An antibody Fv against a truncated hemoglobin

The starting design is an antibody Fv modelled against a group 1 truncated hemoglobin from Micromonosporaceae. Every structure and binding outcome described here is computed rather than measured.

Target sequence: MNAAIDVLTPTQSMYERIGGAETVRSVVDRLYVLVIEDERLRGYFDNVDLASQKRHMAALLSQVLGGPKAYGGRDLAEAHAPLRITAEHYALVGDYLTAALLIAHAPRDVIDAVGEVLAASRGQIVRSVEPDAVQLASRAG

Starting design: VH: EVQLQQSGAELVRPGALVKLSCKASGFSLTKHAIHWVKQRPEQGLELIGWIKHKNGKIIYDPKFQDKASITADTSSNTAYLQLSSLTSEDTAVYYCARKDRGALAYWGQGTTLTVSS VL: DIKMTQSPSSMSASLGESVTITCKASRDVEKFLSWYQQKPWKSPKTLIYYADKLADGVPSRFSGSGSGQDYSLTISSLESDDTATYYCLQSVTKLVTFGSGTKLELK

Predicted structure:
Amino acid sequence: MNAAIDVLTPTQSMYERIGGAETVRSVVDRLYVLVIEDERLRGYFDNVDLASQKRHMAALLSQVLGGPKAYGGRDLAEAHAPLRITAEHYALVGDYLTAALLIAHAPRDVIDAVGEVLAASRGQIVRSVEPDAVQLASRAG
Amino acid sequence: EVQLQQSGAELVRPGALVKLSCKASGFSLTKHAIHWVKQRPEQGLELIGWIKHKNGKIIYDPKFQDKASITADTSSNTAYLQLSSLTSEDTAVYYCARKDRGALAYWGQGTTLTVSS
Amino acid sequence: DIKMTQSPSSMSASLGESVTITCKASRDVEKFLSWYQQKPWKSPKTLIYYADKLADGVPSRFSGSGSGQDYSLTISSLESDDTATYYCLQSVTKLVTFGSGTKLELK
Repeated sequence: MNAAIDVLTPTQSMYERIGGAETVRSVVDRLYVLVIEDERLRGYFDNVDLASQKRHMAALLSQVLGGPKAYGGRDLAEAHAPLRITAEHYALVGDYLTAALLIAHAPRDVIDAVGEVLAASRGQIVRSVEPDAVQLASRAG
Repeated sequence: EVQLQQSGAELVRPGALVKLSCKASGFSLTKHAIHWVKQRPEQGLELIGWIKHKNGKIIYDPKFQDKASITADTSSNTAYLQLSSLTSEDTAVYYCARKDRGALAYWGQGTTLTVSS
Repeated sequence: DIKMTQSPSSMSASLGESVTITCKASRDVEKFLSWYQQKPWKSPKTLIYYADKLADGVPSRFSGSGSGQDYSLTISSLESDDTATYYCLQSVTKLVTFGSGTKLELK
């Protein structure tokens, strides 16, 4: 009894496995609905170019998942520095992204890969160490 | 509760300069932008621009870039709209507004500006 | 910039009827489209946000729909209090853009 080498189909990227561009767009659309409904987060998104932000987020997520390498966004630290994003708010956005992926039926390895990128990017995005602004009144209520 | 209280009506001559105010309560101008909107008599709504004071970010619609100057004072939580070189085309109601959930959800009562010779 | 084409510019309808007002964007506004009611001498009042979500305190006879470039406001079971001018607004970009308005009068 000999099993010939089963030539499995070519390895699909995580991007292809979840449905490519259409699924990424759906995940990003869901993420932005969740954040605009959350009063703790919506202020970050009320006065920006949302089409551009969503496009950059979709490109970044696609690249993270092994899709097209089209992300041309600027340095994450520079883009987020003026926003003064707290560690709590960063975690909330991460939770919403995870939820959007779950709703899209993303497999565990996709969820884990995105989680690793979120953890690695945290230091570039969270700016909690400004002397005069860091501990403004606790609003995490 | 979120409220926007605007200054009273103005009657001015052509060529003059006027400064309108919008005092915010229930939120900070450092966290939310104030939009300024113009409505000429029996006309539609036009964005003039907005300010979000925390970053000093001011954005103007190109049509108003040489007409309007938007400022804010965080100590009084008040935004200002200054209009220069006034003409009859500047006769309008001027609103301030704040976004919520992607809509302009909170509006001031409006300030009527009349430019008359 | 994004141009908003709102139609019709004016309309008349009877009490109890349903009417639909449309708004077409020159580009995809990704459901960042809101609807406002304005009565004479009053500030605009938000009816709908994110294309189809009802603002707090707005009667359910108001509804919104659409995606991409094409959006609609439907007012069912018209009441006399619905006489007003209605505006759409795109807010997907930094410079929000209003539609030209639709004046609704009850016969």

The prefixes H: and L: mark the binder's heavy and light chains, and unprefixed residues belong to the target. Numbering is sequential along each chain, not an antibody scheme.

The Fv sits over the target loop from Asp46 to Asp49 and its flanking helices. In CDR-H3, H:Lys99 hydrogen-bonds to the Asp46 backbone, while H:Asp100 and H:Arg101 form salt bridges with Arg42 and Glu37, respectively. H:Trp50 rests against Asn47. The light chain lays L:Phe32 and L:Tyr50 across a hydrophobic patch of Val33, Ile36 and Leu50. Each variant is compared with the parent sequence, meaning the best design up to that point.

1. L:Tyr50→Leu replaces a CDR-L2 ring that lies against Val33 and Ile36. Judged against the parent sequence, it diminishes predicted binding. The leucine contacts Glu37 instead, while Glu37 loses its bonds to H:Arg101 and L:Tyr49, and L:Phe32 leaves Ile36. In this setting, the smaller side chain seems to give the surrounding contacts too little support. The starting design remains the parent.

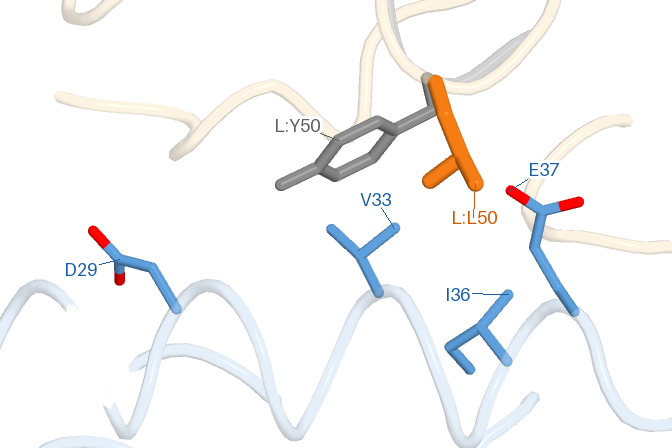
L:Tyr50→Leu near Val33, Ile36 and Glu37, with the old side chain gray, the new one orange and target residues blue. The close-ups each come from a single predicted structure, whose polar contacts are dashed; the text goes by what most predictions agree on, which may be fewer bonds.

2. H:Gly102→Val is combined with L:Tyr50→Leu. The CDR-H3 glycine only grazes Asp46, and the tyrosine covers Val33 and Ile36. This variant's predicted affinity is higher than the parent's. H:Val102 nestles against target Ile36 and Leu50 and makes a backbone hydrogen bond to Asp46. L:Leu50 just reaches Ile36, and L:Phe32 gains contact with Lys54. Since the leucine alone is unfavorable, the valine makes the difference, probably by filling hydrophobic space that glycine leaves empty. Both substitutions carry forward.

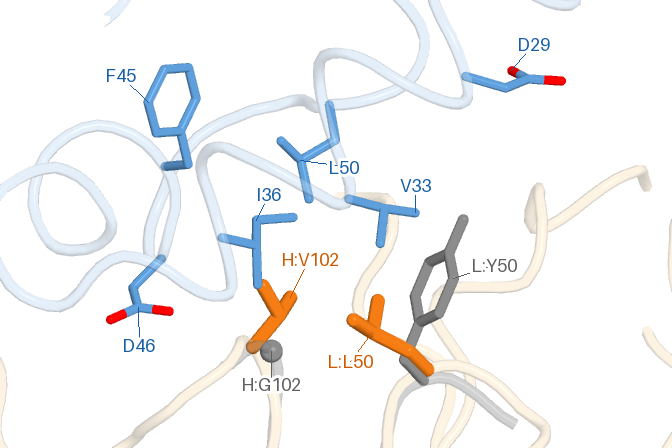
H:Gly102→Val and L:Tyr50→Leu with target Val33, Ile36, Asp46 and Leu50.

3. L:Glu30→Met accompanies L:Val92→Phe. The CDR-L1 glutamate lies near Asp29, touches Ala51 and forms a salt bridge with Lys54. The CDR-L3 valine also touches Ala51 and shares a backbone hydrogen bond with target Leu50. With this pair, the Fv ends up binding far worse in the prediction. No reliable pose emerges, so new contacts cannot be read. The lost salt bridge or crowding by the ring could be responsible, and neither change is kept.

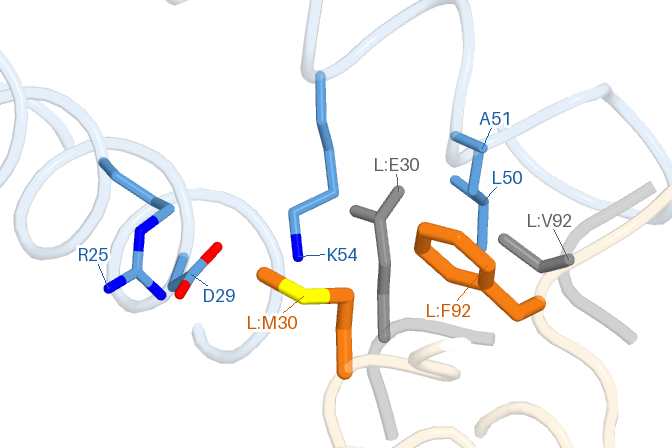
L:Glu30→Met and L:Val92→Phe with target Asp29, Leu50, Ala51 and Lys54.

4. H:Lys52→Ile and H:Arg101→Leu exchange positive charges for hydrophobic groups. The CDR-H2 lysine brushes Gly43, while the arginine pairs with Glu37 and lies against the similarly charged Arg42. Predicted affinity after these substitutions stands far below that of the parent sequence, and the Fv's placement becomes uncertain. Losing the Glu37 salt bridge plausibly outweighs any relief of repulsion, though the two changes cannot be separated. The parent stays.

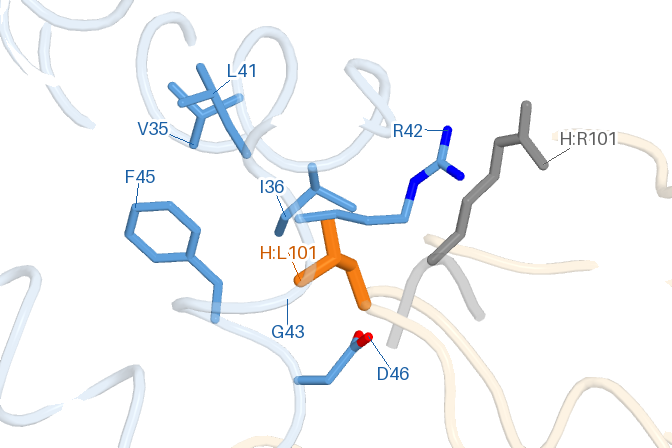
H:Arg101→Leu, overlaid on the parent's pose, near Ile36, Arg42 and Asp46.

5. L:Leu50→Arg changes the CDR-L2 residue that lightly touches Ile36. Where this substitution is made, computed affinity falls sharply, and the complex has no dependable geometry. A long, charged side chain is probably costly to strip of water beside the hydrophobic patch. Even a position with little contact can restrict what fits, and leucine is retained.

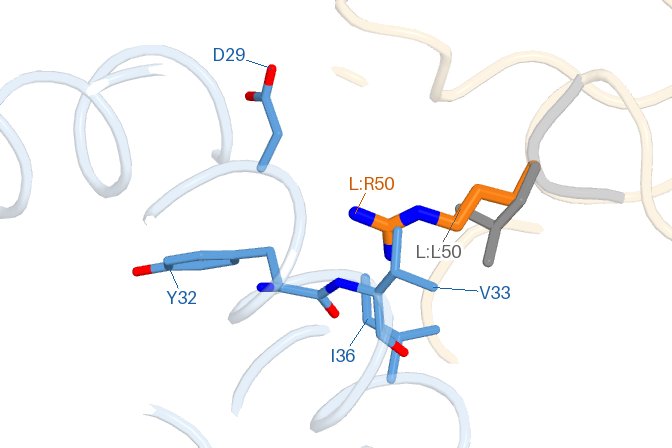
L:Leu50→Arg, overlaid on the parent's pose, near Asp29, Tyr32, Val33 and Ile36.

6. H:Asp100→Ser alters the CDR-H3 residue that leans on Arg42 and forms a salt bridge with it. In the model, this variant looks like a much worse binder than the parent sequence. Its pose is unresolved, but the single change points to the salt bridge as important: serine is polar, yet short and unable to balance arginine's charge. Aspartate stays.

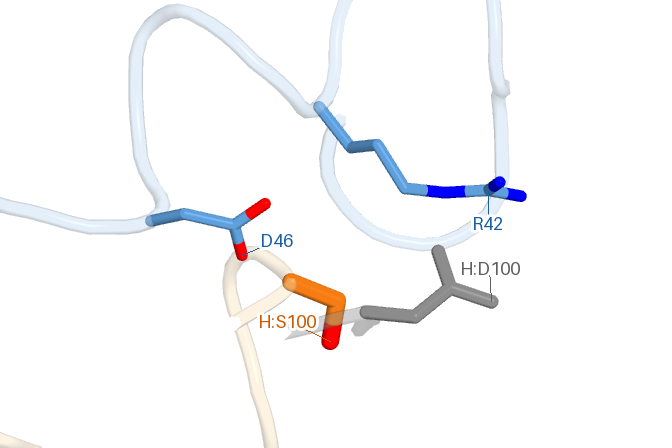
H:Asp100→Ser, overlaid on the parent's pose, beside Arg42 and Asp46.

7. H:Lys31→His and H:Ala33→Leu both lie in CDR-H1. The lysine has no consistent target partner, and the alanine skims Asn47. Compared with the parent sequence, the pair greatly diminishes predicted binding and yields no trustworthy pose. Leucine may be too bulky so close to the target loop, although an effect of the histidine cannot be excluded. Both are dropped.

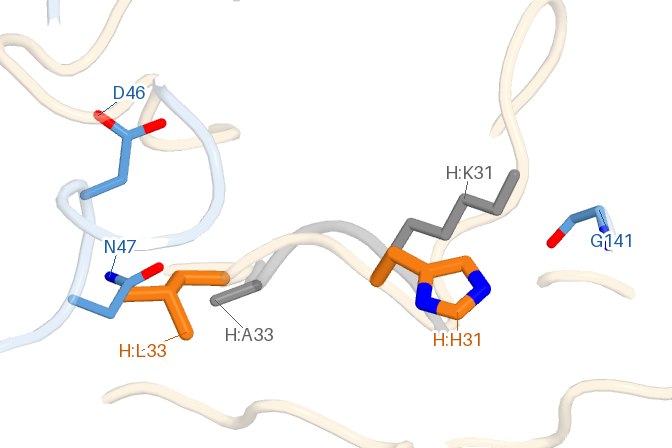
H:Lys31→His and H:Ala33→Leu, overlaid on the parent's pose, with Asp46 and Asn47.

8. H:Asn55→Ser is paired with L:Lys94→Ser. The CDR-H2 asparagine makes no lasting target contact, while the CDR-L3 lysine rests on Val48. For this variant, computed affinity is higher than the parent's. H:Ser55 still has no regular partner and L:Ser94 still meets Val48, so the contacts do not explain the gain or assign it to either serine. Both join the parent sequence.

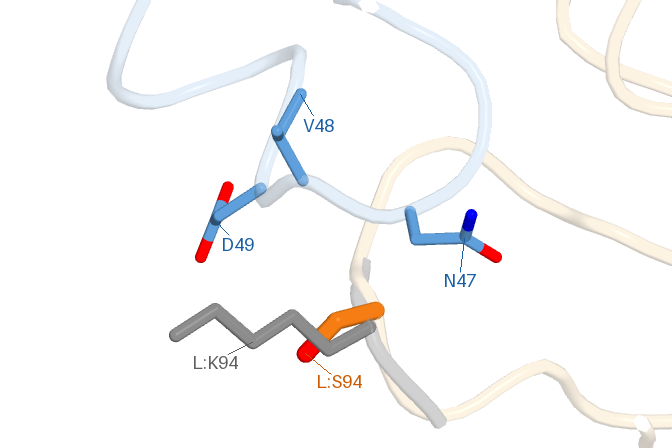
L:Lys94→Ser beside Asn47, Val48 and Asp49.

9. L:Lys53→Phe replaces a CDR-L2 lysine that lies against Glu37. With phenylalanine here, the Fv is predicted to bind far worse, and it cannot be placed with confidence. Although the lysine makes no modelled salt bridge, its positive charge probably suits this acidic neighbor better than a nonpolar ring does. The lysine is kept.

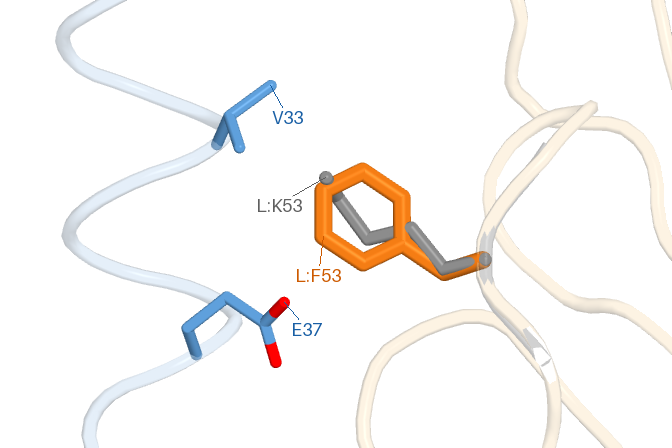
L:Lys53→Phe, overlaid on the parent's pose, near Val33 and Glu37.

10. L:Ser91→Asp and L:Val92→Met change adjacent CDR-L3 residues. The serine grazes target Leu50, while the valine touches Ala51 and hydrogen-bonds through its backbone to those of Leu50 and Ala51. Expected affinity afterward stands far below the parent's, with no well-defined pose. Aspartate may bury a charge beside a hydrophobic residue, or methionine may disturb the backbone pairing. Neither is adopted.

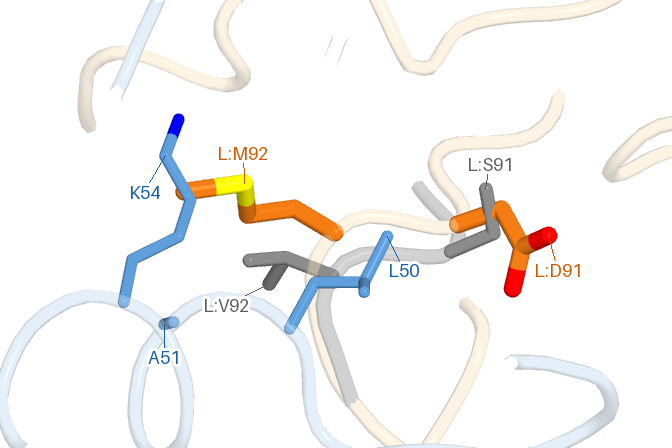
L:Ser91→Asp and L:Val92→Met with target Leu50, Ala51 and Lys54.

11. H:Lys52→Glu reverses the charge of a CDR-H2 residue in glancing contact with Gly43 and Asn47. Where this substitution is made, predicted affinity climbs. H:Glu52 hydrogen-bonds to Asn47, and trading loose contact for a defined polar bond is the likely benefit. This variant becomes the parent sequence.

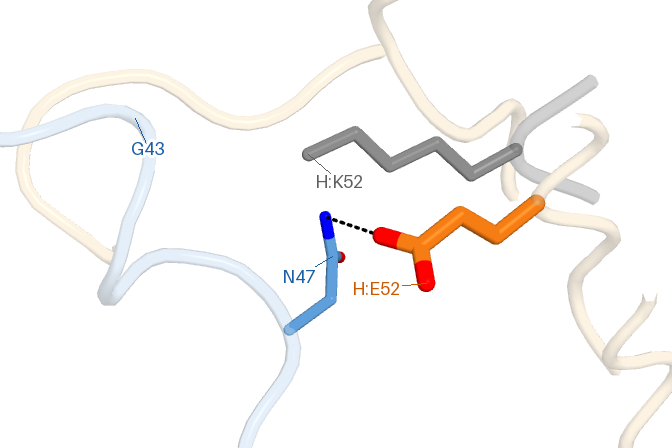
H:Lys52→Glu beside Gly43 and Asn47.

12. L:Tyr49→Ser comes with L:Ser94→Gly. The framework tyrosine lies against Glu37 and hydrogen-bonds to it, whereas the serine now only brushes Val48 and Asp49. This variant looks like a far worse binder than its parent in the prediction, which settles on no clear pose. Serine probably cannot reach Glu37 as tyrosine does, and glycine may loosen CDR-L3. The parent is unchanged.

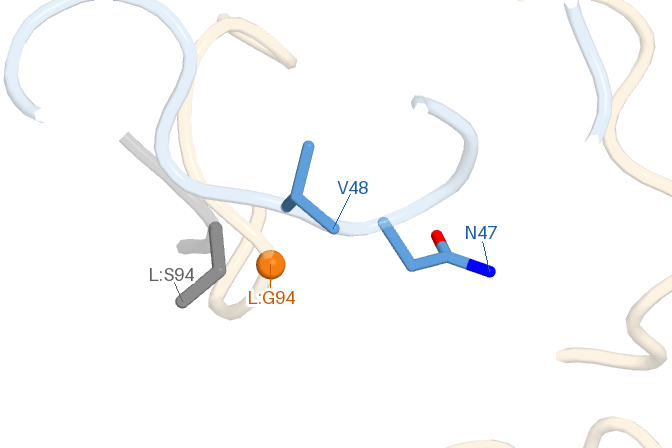
L:Ser94→Gly near Asn47 and Val48.

13. L:Tyr49→Gln exchanges the same Glu37-binding ring for a flexible amide. Judged against the parent sequence, it greatly weakens modelled binding. The glutamine holds no stable target contact, and the Fv shifts. H:Arg101 loses its Glu37 salt bridge and moves from beside the Arg42 charge toward Ile36, while H:Lys99 no longer rests on Asp46. New packing of L:Glu30 against Lys54 and L:Leu50 against Glu37 does not compensate. The tyrosine, which stays, appears to help position the whole interface.

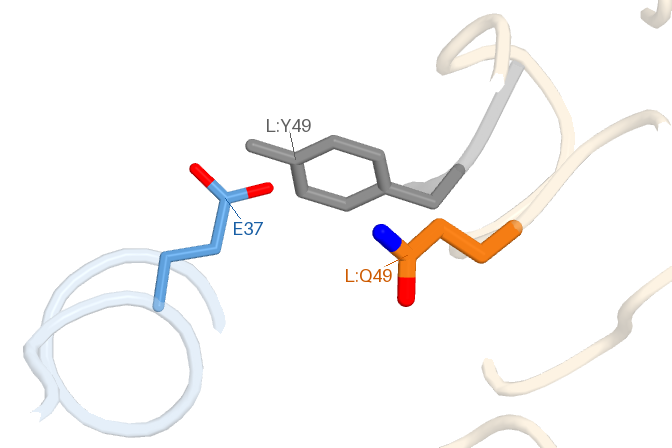
L:Tyr49→Gln beside Glu37.

14. H:Arg101→Gln and H:Val102→Phe alter neighbors in CDR-H3. The arginine bridges to Glu37 and touches Arg42, and the valine contacts target Ile36, Leu50 and Asp46. This variant's computed affinity is far lower than the parent's, and its binding mode is uncertain. Glutamine cannot form the salt bridge, and phenylalanine may overfill the valine's space. Either could explain the result, and both are discarded.

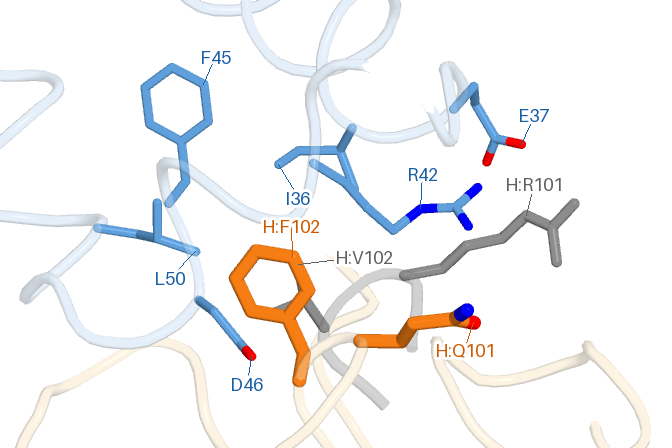
H:Arg101→Gln and H:Val102→Phe with target Ile36, Glu37, Arg42, Asp46 and Leu50.

15. L:Glu30→Trp replaces the glutamate that pairs with Lys54, touches Ala51 and sits near the like-charged Asp29. With tryptophan, the Fv ends up binding far worse in the model, with no reliable placement. As with methionine in variant 3, the Lys54 salt bridge is forfeited, suggesting that it matters more than repulsion from Asp29. The ring's bulk may add to the cost. Glutamate remains.

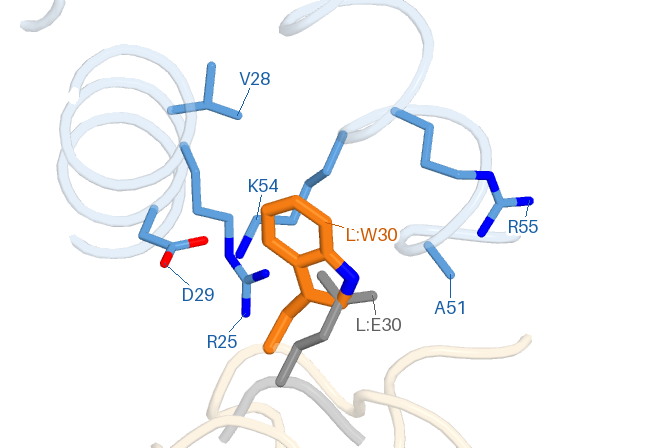
L:Glu30→Trp near Asp29, Ala51 and Lys54.

16. H:Asp100→Asn is combined with L:Ser94→Val. The aspartate pairs with Arg42 close to the acidic Asp46, and the serine lightly touches Val48 and Asp49. Predicted affinity after these substitutions stands far below the parent's, again without a credible pose. Asparagine keeps aspartate's approximate shape but not its charge, so the result agrees with variant 6, though the valine may contribute. Neither is kept.

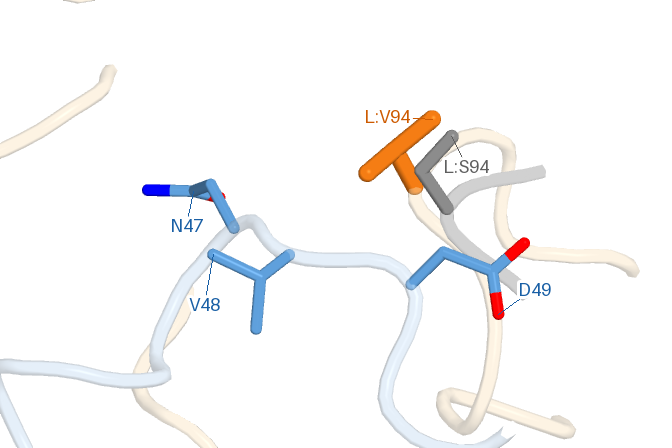
L:Ser94→Val beside Asn47, Val48 and Asp49.

The best design overall is variant 11, which is predicted to bind far better than the starting design and has a confidently modelled interface. It carries H:Lys52→Glu, H:Asn55→Ser, H:Gly102→Val, L:Tyr50→Leu and L:Lys94→Ser.

Final design: VH: EVQLQQSGAELVRPGALVKLSCKASGFSLTKHAIHWVKQRPEQGLELIGWIEHKSGKIIYDPKFQDKASITADTSSNTAYLQLSSLTSEDTAVYYCARKDRVALAYWGQGTTLTVSS VL: DIKMTQSPSSMSASLGESVTITCKASRDVEKFLSWYQQKPWKSPKTLIYLADKLADGVPSRFSGSGSGQDYSLTISSLESDDTATYYCLQSVTSLVTFGSGTKLELK

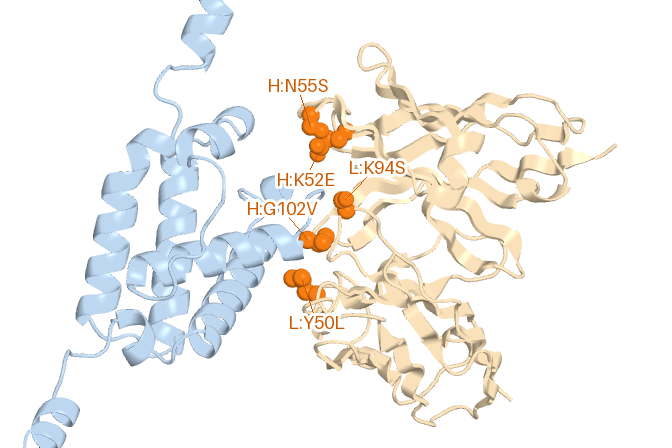
The final complex, with the target pale blue, the binder pale orange and side chains that differ from the start as orange spheres.

Against this target, the predictions favor a closely fitted hydrophobic center surrounded by matched charges. H:Val102 and L:Phe32 cover target Ile36 and Leu50, and leucine works at L:50 when that valine is present. Around them, the preferred residues are acidic at H:100 for Arg42, acidic at L:30 for Lys54, and basic at H:101 for Glu37, which also engages L:Tyr49 and L:Lys53. Along the target loop and the next helix, H:Glu52 and H:Trp50 meet Asn47, H:Lys99 bonds to the Asp46 backbone, and L:Val92 pairs backbone to backbone with Leu50 and Ala51. The serines at H:55 and L:94 are favored together, for reasons that remain unclear.

The predictions argue against giving up a salt bridge merely because a like charge lies nearby, removing the ring at L:49, or putting arginine at L:50 or phenylalanine at L:53. Extra bulk at H:33, H:102 or L:92 and a charge at L:91 also look risky, although that evidence comes only from paired substitutions.